# Mutations in a minibinder against ribosome-binding factor A

The target is ribosome-binding factor A from Thermodesulfatator.

Target sequence: MKGHRDRRMADFIQEEISQIIREEISDPAFKEMITISRVEVSPDLKHARVYYQVHGGEEAEALVAQGFKRASSYIRRLIAKRLYTKFVPEIDFIPDKRTEEEARLEELFARIRHE

Starting binder sequence: SIEEEEREFLRYMEEMKELMKRYEEELSGDERFRRIYRNYHYFKLLYDDFVEEVGEDPDEEDRAFMELLLEMARNAYEDLLRIIEELERAR

All structures and binding effects described here are computed by a model, not measured.

## Step 1: R38Y and E53M

Together, R38Y and E53M in the binder's second helix are computed to be strongly unfavorable. R38 forms a salt bridge with target E16, whereas Y38 finds no lasting partner. E53 hydrogen-bonds to the backbone of target H4 and R5 and pairs with the R5 side chain, while M53 only rests against H4. Either loss of polar contacts could be responsible, and the starting design is kept.

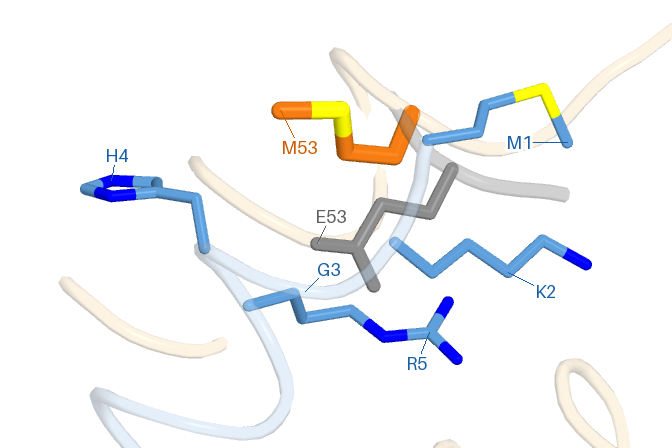
E53M beside target M1 to R5, with the old side chain gray, the new one orange and target residues blue. Only one of the repeated predictions is pictured each time, with dashes for its possible hydrogen bonds; some don't hold up in repeat predictions, and the text doesn't count them.

## Step 2: R38D and N39H

R38D with N39H, both in helix 2, is predicted to destabilize the complex. D38 gives up the salt bridge to target E16 and shares that residue's charge. H39 replaces a hydrogen bond to the backbone of target R82 with bonds to E16 and Y84. These apparently fail to compensate, and the pair is dropped.

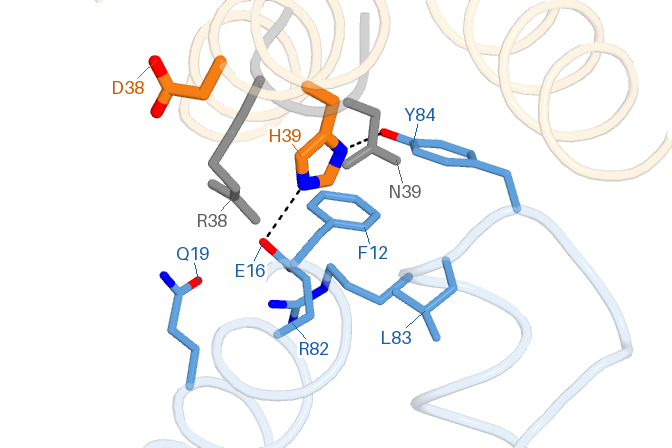
N39H and R38D near target F12, E16, R82 and Y84.

## Step 3: F50D

F50D in helix 2 is computed to be unfavorable and is discarded. F50 only grazes target R5, while D50 forms a salt bridge with it. Binder E53 and D62 already pair with R5, so another carboxylate may add little while crowding negative charge.

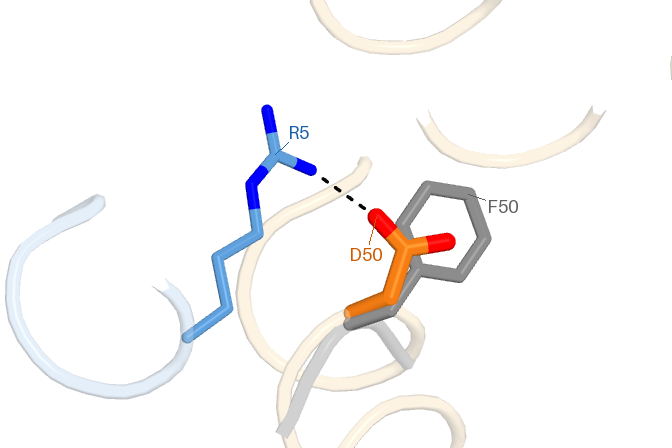
F50D next to target R5.

## Step 4: M72W

A large destabilization is predicted for M72W in helix 3. M72 lies against target T85, whereas W72 reaches M9, F12 and I13 and hydrogen-bonds to the L83 backbone. Meanwhile, binder E53 loses its salt bridge to target R5, and binder N39 its bond to target R82. The bulky ring probably shifts the binder's seating, and methionine stays.

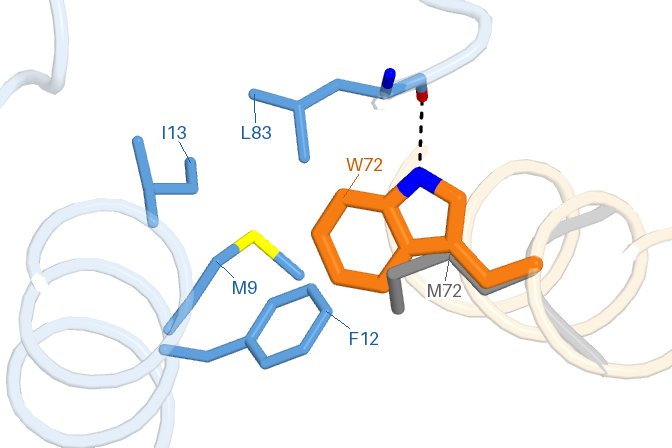
M72W near target M9, F12, I13 and L83, with the old binder laid onto the new pose.

## Step 5: D59Y and E61H

Combining D59Y, in the loop before helix 3, with E61H in that helix is computed to be unfavorable. Y59 still touches target K2 but cannot form the aspartate's salt bridge. H61, like E61, sits against target P43 and D44. The lost charge pair is a plausible cause, though it is not isolated. Neither mutation is kept.

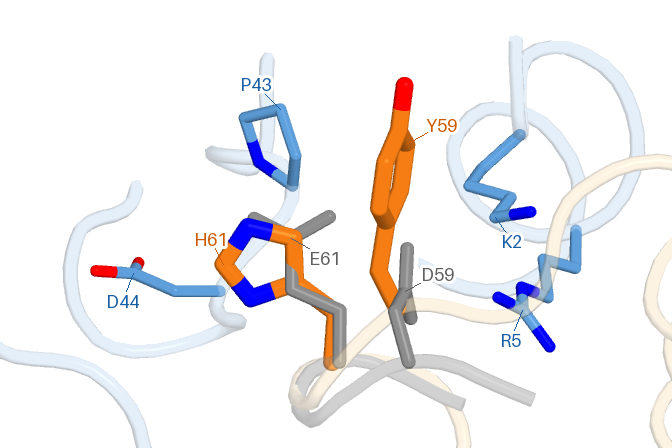
D59Y and E61H near target K2, R5, P43 and D44.

## Step 6: Y42F and E52R

Y42F and E52R, both in helix 2, are predicted to stabilize the complex. Y42 contacts only target F12, while F42 also reaches R8, M9 and L83. Without the hydroxyl, the ring may settle more readily into this largely nonpolar patch. E52 has no persistent target contact, and R52 just brushes H4. The contacts point to F42, but the effects are not separated. Both mutations enter the best design so far.

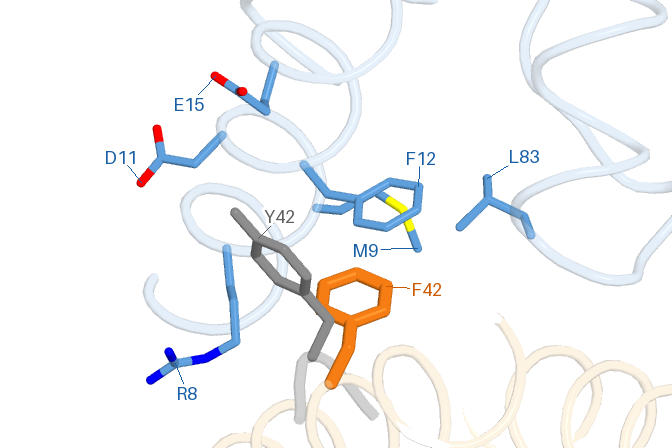
Y42F among target R8, M9, F12 and L83.

## Step 7: I36V

I36V in helix 2 is computed to be neutral. Both side chains only skim target Y84, so the missing methyl group seems to matter little. Isoleucine remains.

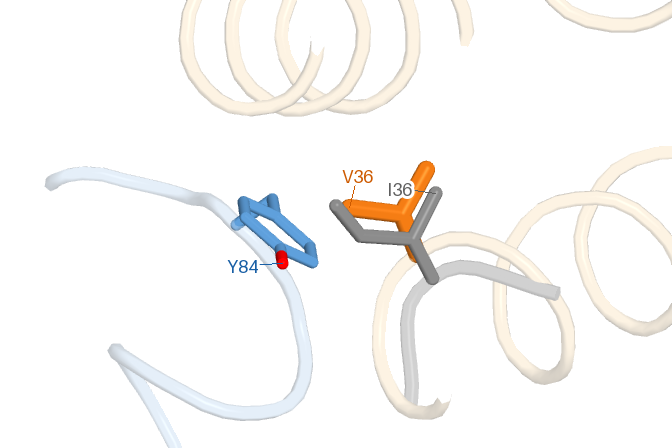
I36V beside target Y84.

## Step 8: E61W and N75W

The helix 3 mutations E61W and N75W are predicted to destabilize the complex severely. Beforehand, E61 touches target P43 and D44, and N75 lies against target Y84 and hydrogen-bonds to its backbone. The mutant cannot be placed reliably on the target, so its contacts are unknown. Excess bulk at either site is a possible cause, and both mutations are rejected.

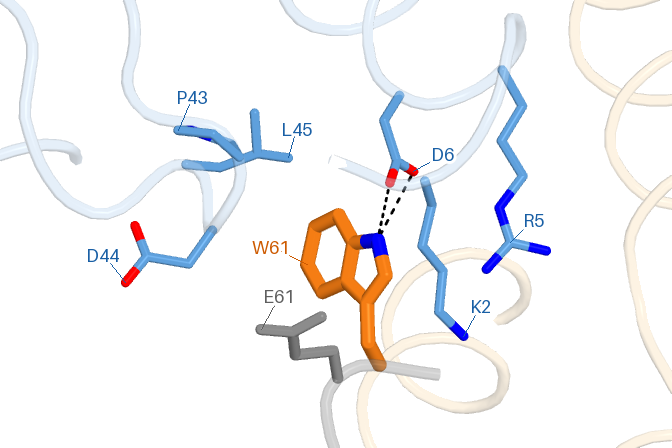
E61W near target R5, P43, D44 and L45.

## Step 9: F65Y

F65Y in helix 3 is computed to be highly unfavorable. F65 nestles against target R5 and L45. Y65 hydrogen-bonds to the R5 backbone and touches M9 in place of L45, while binder F42 loses target L83. Accommodating the hydroxyl may disturb the nearby nonpolar fit by more than the new bond repays. Phenylalanine is retained.

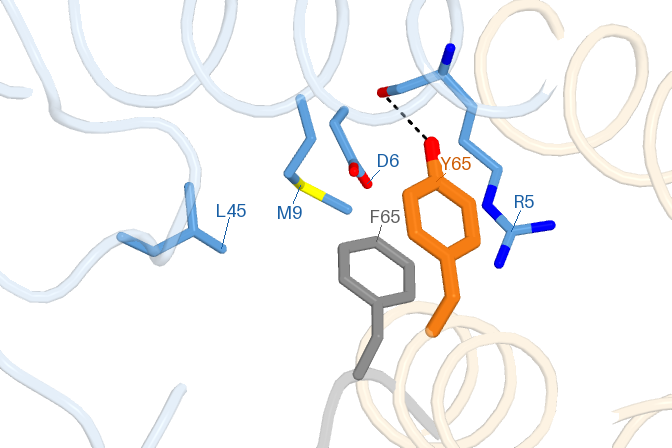
F65Y among target R5, D6, M9 and L45.

## Step 10: N39A

N39A in helix 2 is computed to be favorable. A39 stays against target Y84 but gives up the hydrogen bond to the R82 backbone. Binder F43 now reaches target Y84, and binder L46 regains target M9. A small, helix-favoring residue may let these neighbors fit better. The best design so far now carries N39A alongside Y42F and E52R.

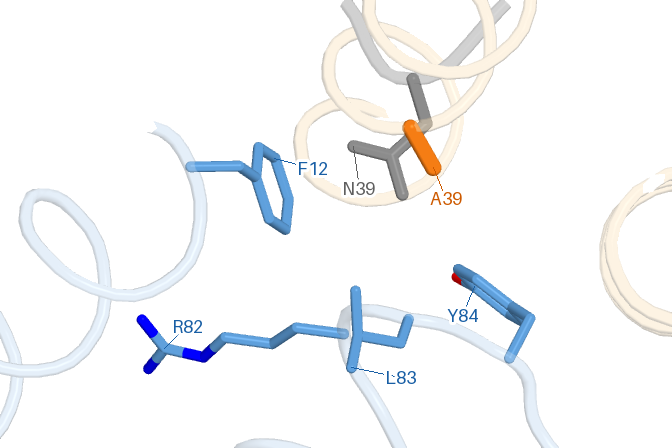
N39A near target F12, R82, L83 and Y84.

## Step 11: R35T

The helix 2 mutation R35T is predicted to destabilize the complex and is not adopted. R35 forms a salt bridge with target E16, despite lying near the positive R82. T35 only leans on R82, and binder L46 loses target R5 and M9. The lost bridge may contribute, as may threonine's poor fit to helices, but this step cannot distinguish them.

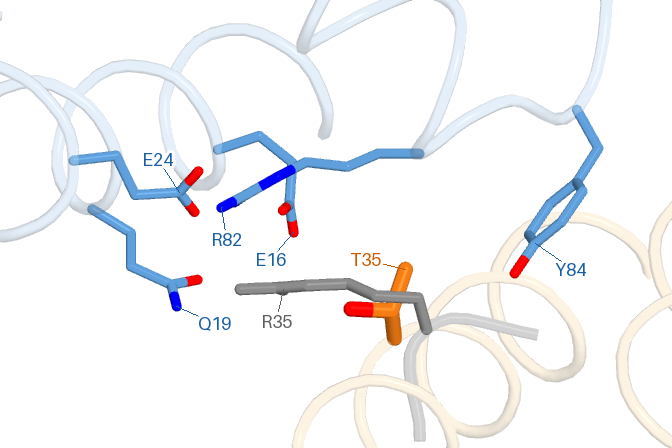
R35T near target E16, Q19, R82 and Y84.

## Step 12: E31Q and L46E

E31Q with L46E, both in helix 2, is computed to be very unfavorable. Q31 removes a negative charge near target E24 and makes no stable contact. L46 fits against target R5, R8 and M9, whereas E46 keeps only R8, now through a salt bridge. Binder F42 also loses target L83. Placing a charge at the central position 46 is the likelier problem, and the pair is discarded.

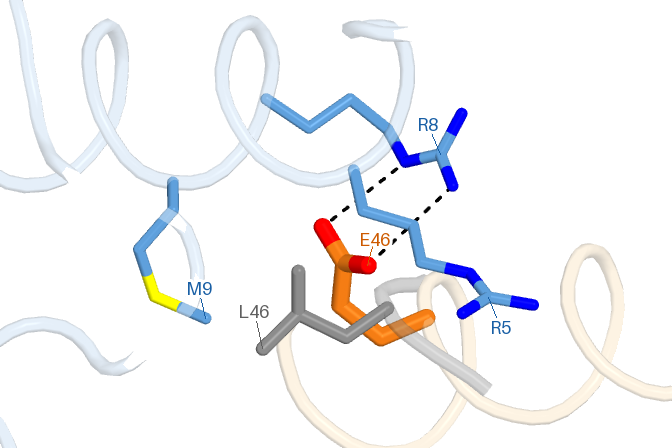
L46E beside target R5, R8 and M9.

## Step 13: F42V and E53Y

F42V and E53Y in helix 2 are predicted to destabilize the complex greatly. V42 reaches only target F12, giving up R8, M9 and L83. Y53 touches target H4 but lacks the glutamate's backbone hydrogen bonds and R5 salt bridge, much like M53 in step 1. Either loss could account for the result, and neither mutation is carried forward.

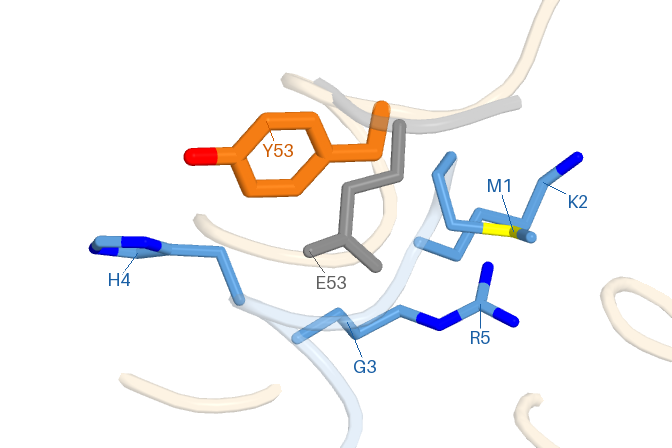
E53Y beside target M1 to R5.

## Step 14: D79E

No appreciable change is predicted for D79E in helix 3. Both acids lie against target Y84, which suggests room for the extra methylene. Aspartate stays.

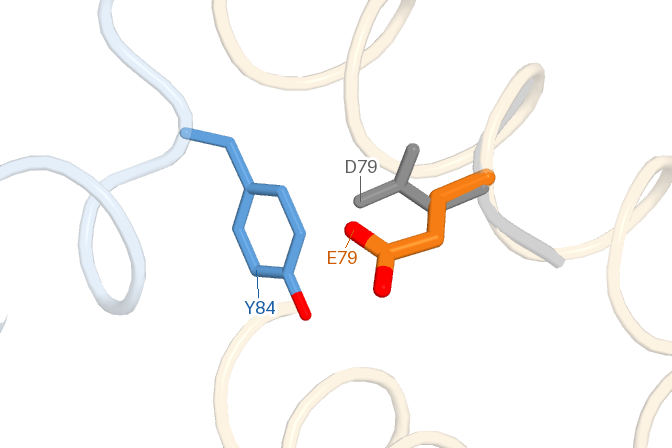
D79E next to target Y84.

## Step 15: L45F and E61D

L45F in helix 2 with E61D in helix 3 is computed to be unfavorable. F45 still contacts target R8, and D61 still contacts target P43, so the mutated sites offer no clear explanation. Elsewhere, binder R38 loses its salt bridge to target E16, which may contribute. The pair is dropped.

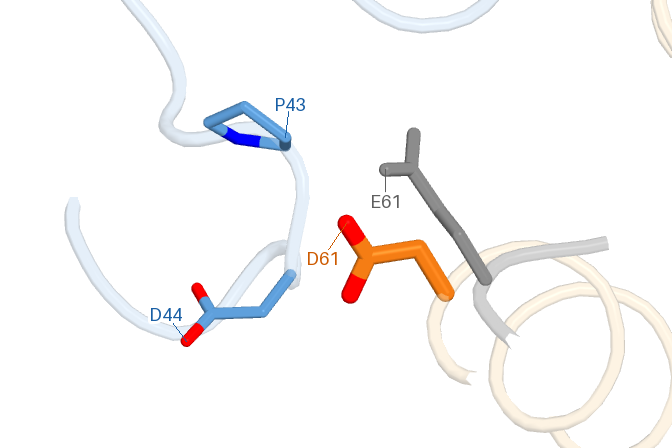
E61D beside target P43 and D44.

## Step 16: R38K

R38K in helix 2 is predicted to leave the complex about as stable. K38 preserves the salt bridge to target E16, adds one to E15 and touches F12. Together with steps 1 and 2, this suggests that positive charge matters more here than the particular side chain. Arginine is kept.

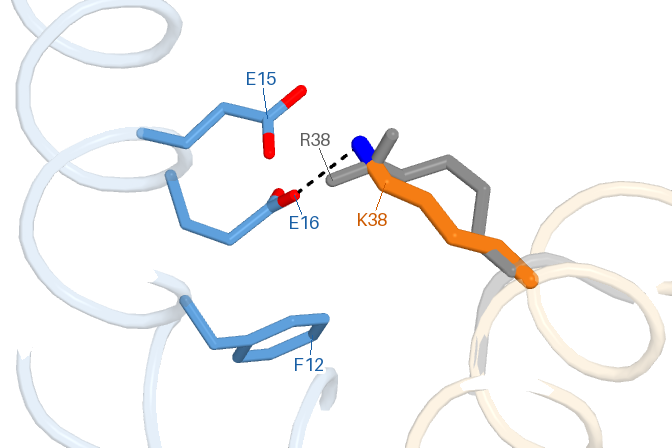
R38K near target F12, E15 and E16.

## Step 17: R35H and L45E

The helix 2 pair R35H and L45E is computed to be neutral and is not adopted. Like T35, H35 touches target R82 and lacks the bridge to E16. E45 keeps the leucine's contact with target R8 and adds a salt bridge to it. This gain may offset a loss at position 35, or histidine may simply be tolerated better than threonine.

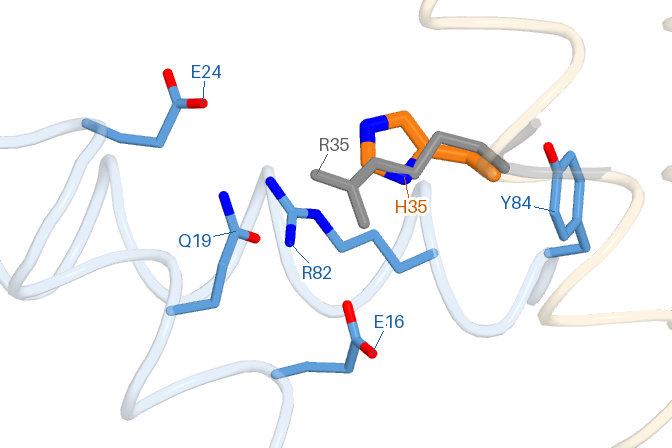
R35H near target E16, Q19, R82 and Y84.

## Step 18: M20L

M20L in helix 1 has essentially no predicted effect on stability. Neither residue holds a contact with the target, which is consistent with that result. Methionine remains.

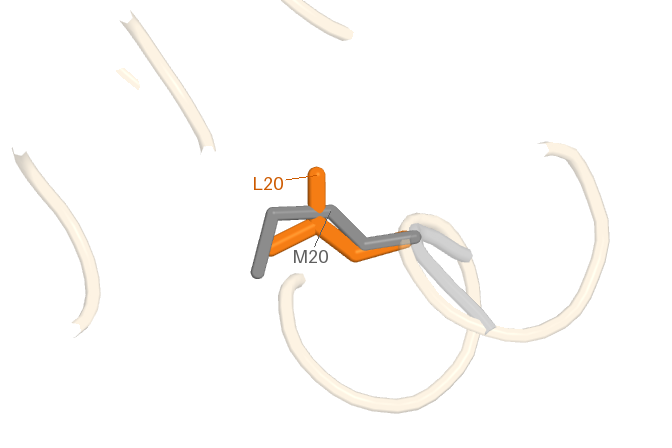
M20L, with no target residue close enough to be drawn.

## Final design

The best design overall comes from step 10 and carries N39A, Y42F and E52R. It is predicted to form a more stable complex than the starting binder, and its interface is modelled with confidence.

Final binder sequence: SIEEEEREFLRYMEEMKELMKRYEEELSGDERFRRIYRAYHFFKLLYDDFVREVGEDPDEEDRAFMELLLEMARNAYEDLLRIIEELERAR

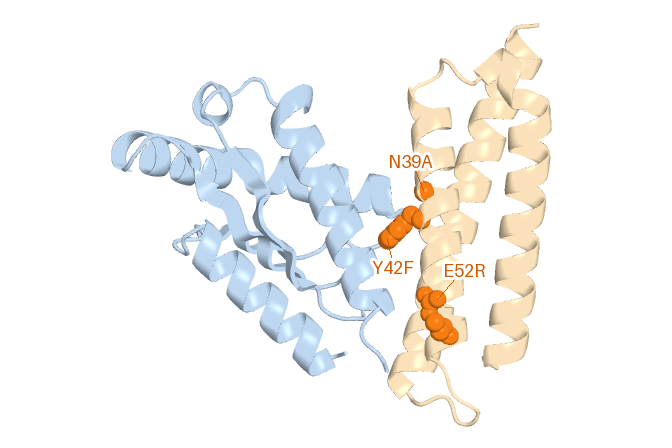
The final complex, with the target pale blue, the binder pale orange and the side chains that differ from the start as orange spheres.

## What the predictions favor

At the center of the interface, the predictions favor nonpolar side chains of the right size. Binder F42, L46 and F65 cover target M9 and the stems of R5 and R8, with F42 extending to F12 and L83. Binder A39, F43 and M72 surround target Y84, and binder N75 hydrogen-bonds to its backbone. Alanine at 39, phenylalanine at 65 and methionine at 72 are each preferred in single-mutation comparisons. Support for F42, L46 and N75 comes only from paired changes.

Around this center, the predictions favor complementary charge. Binder D49, E53, D59 and D62 meet the target's basic N-terminal segment at K2, R5 and R8. Both designs that replace E53 are computed to be much less favorable, although each carries a second mutation. Facing target E16, arginine or lysine suits binder position 38, and arginine is preferred to threonine at 35. Conservative changes at binder positions 20, 36 and 79 make little difference.

The predictions argue against tryptophan at binder position 72, a ring hydroxyl at 65, aspartate at 50 and, less directly, glutamate at 46. Each is computed to be unfavorable despite forming a new hydrogen bond or salt bridge, which suggests that this target rewards an undisturbed nonpolar fit more than an added polar contact.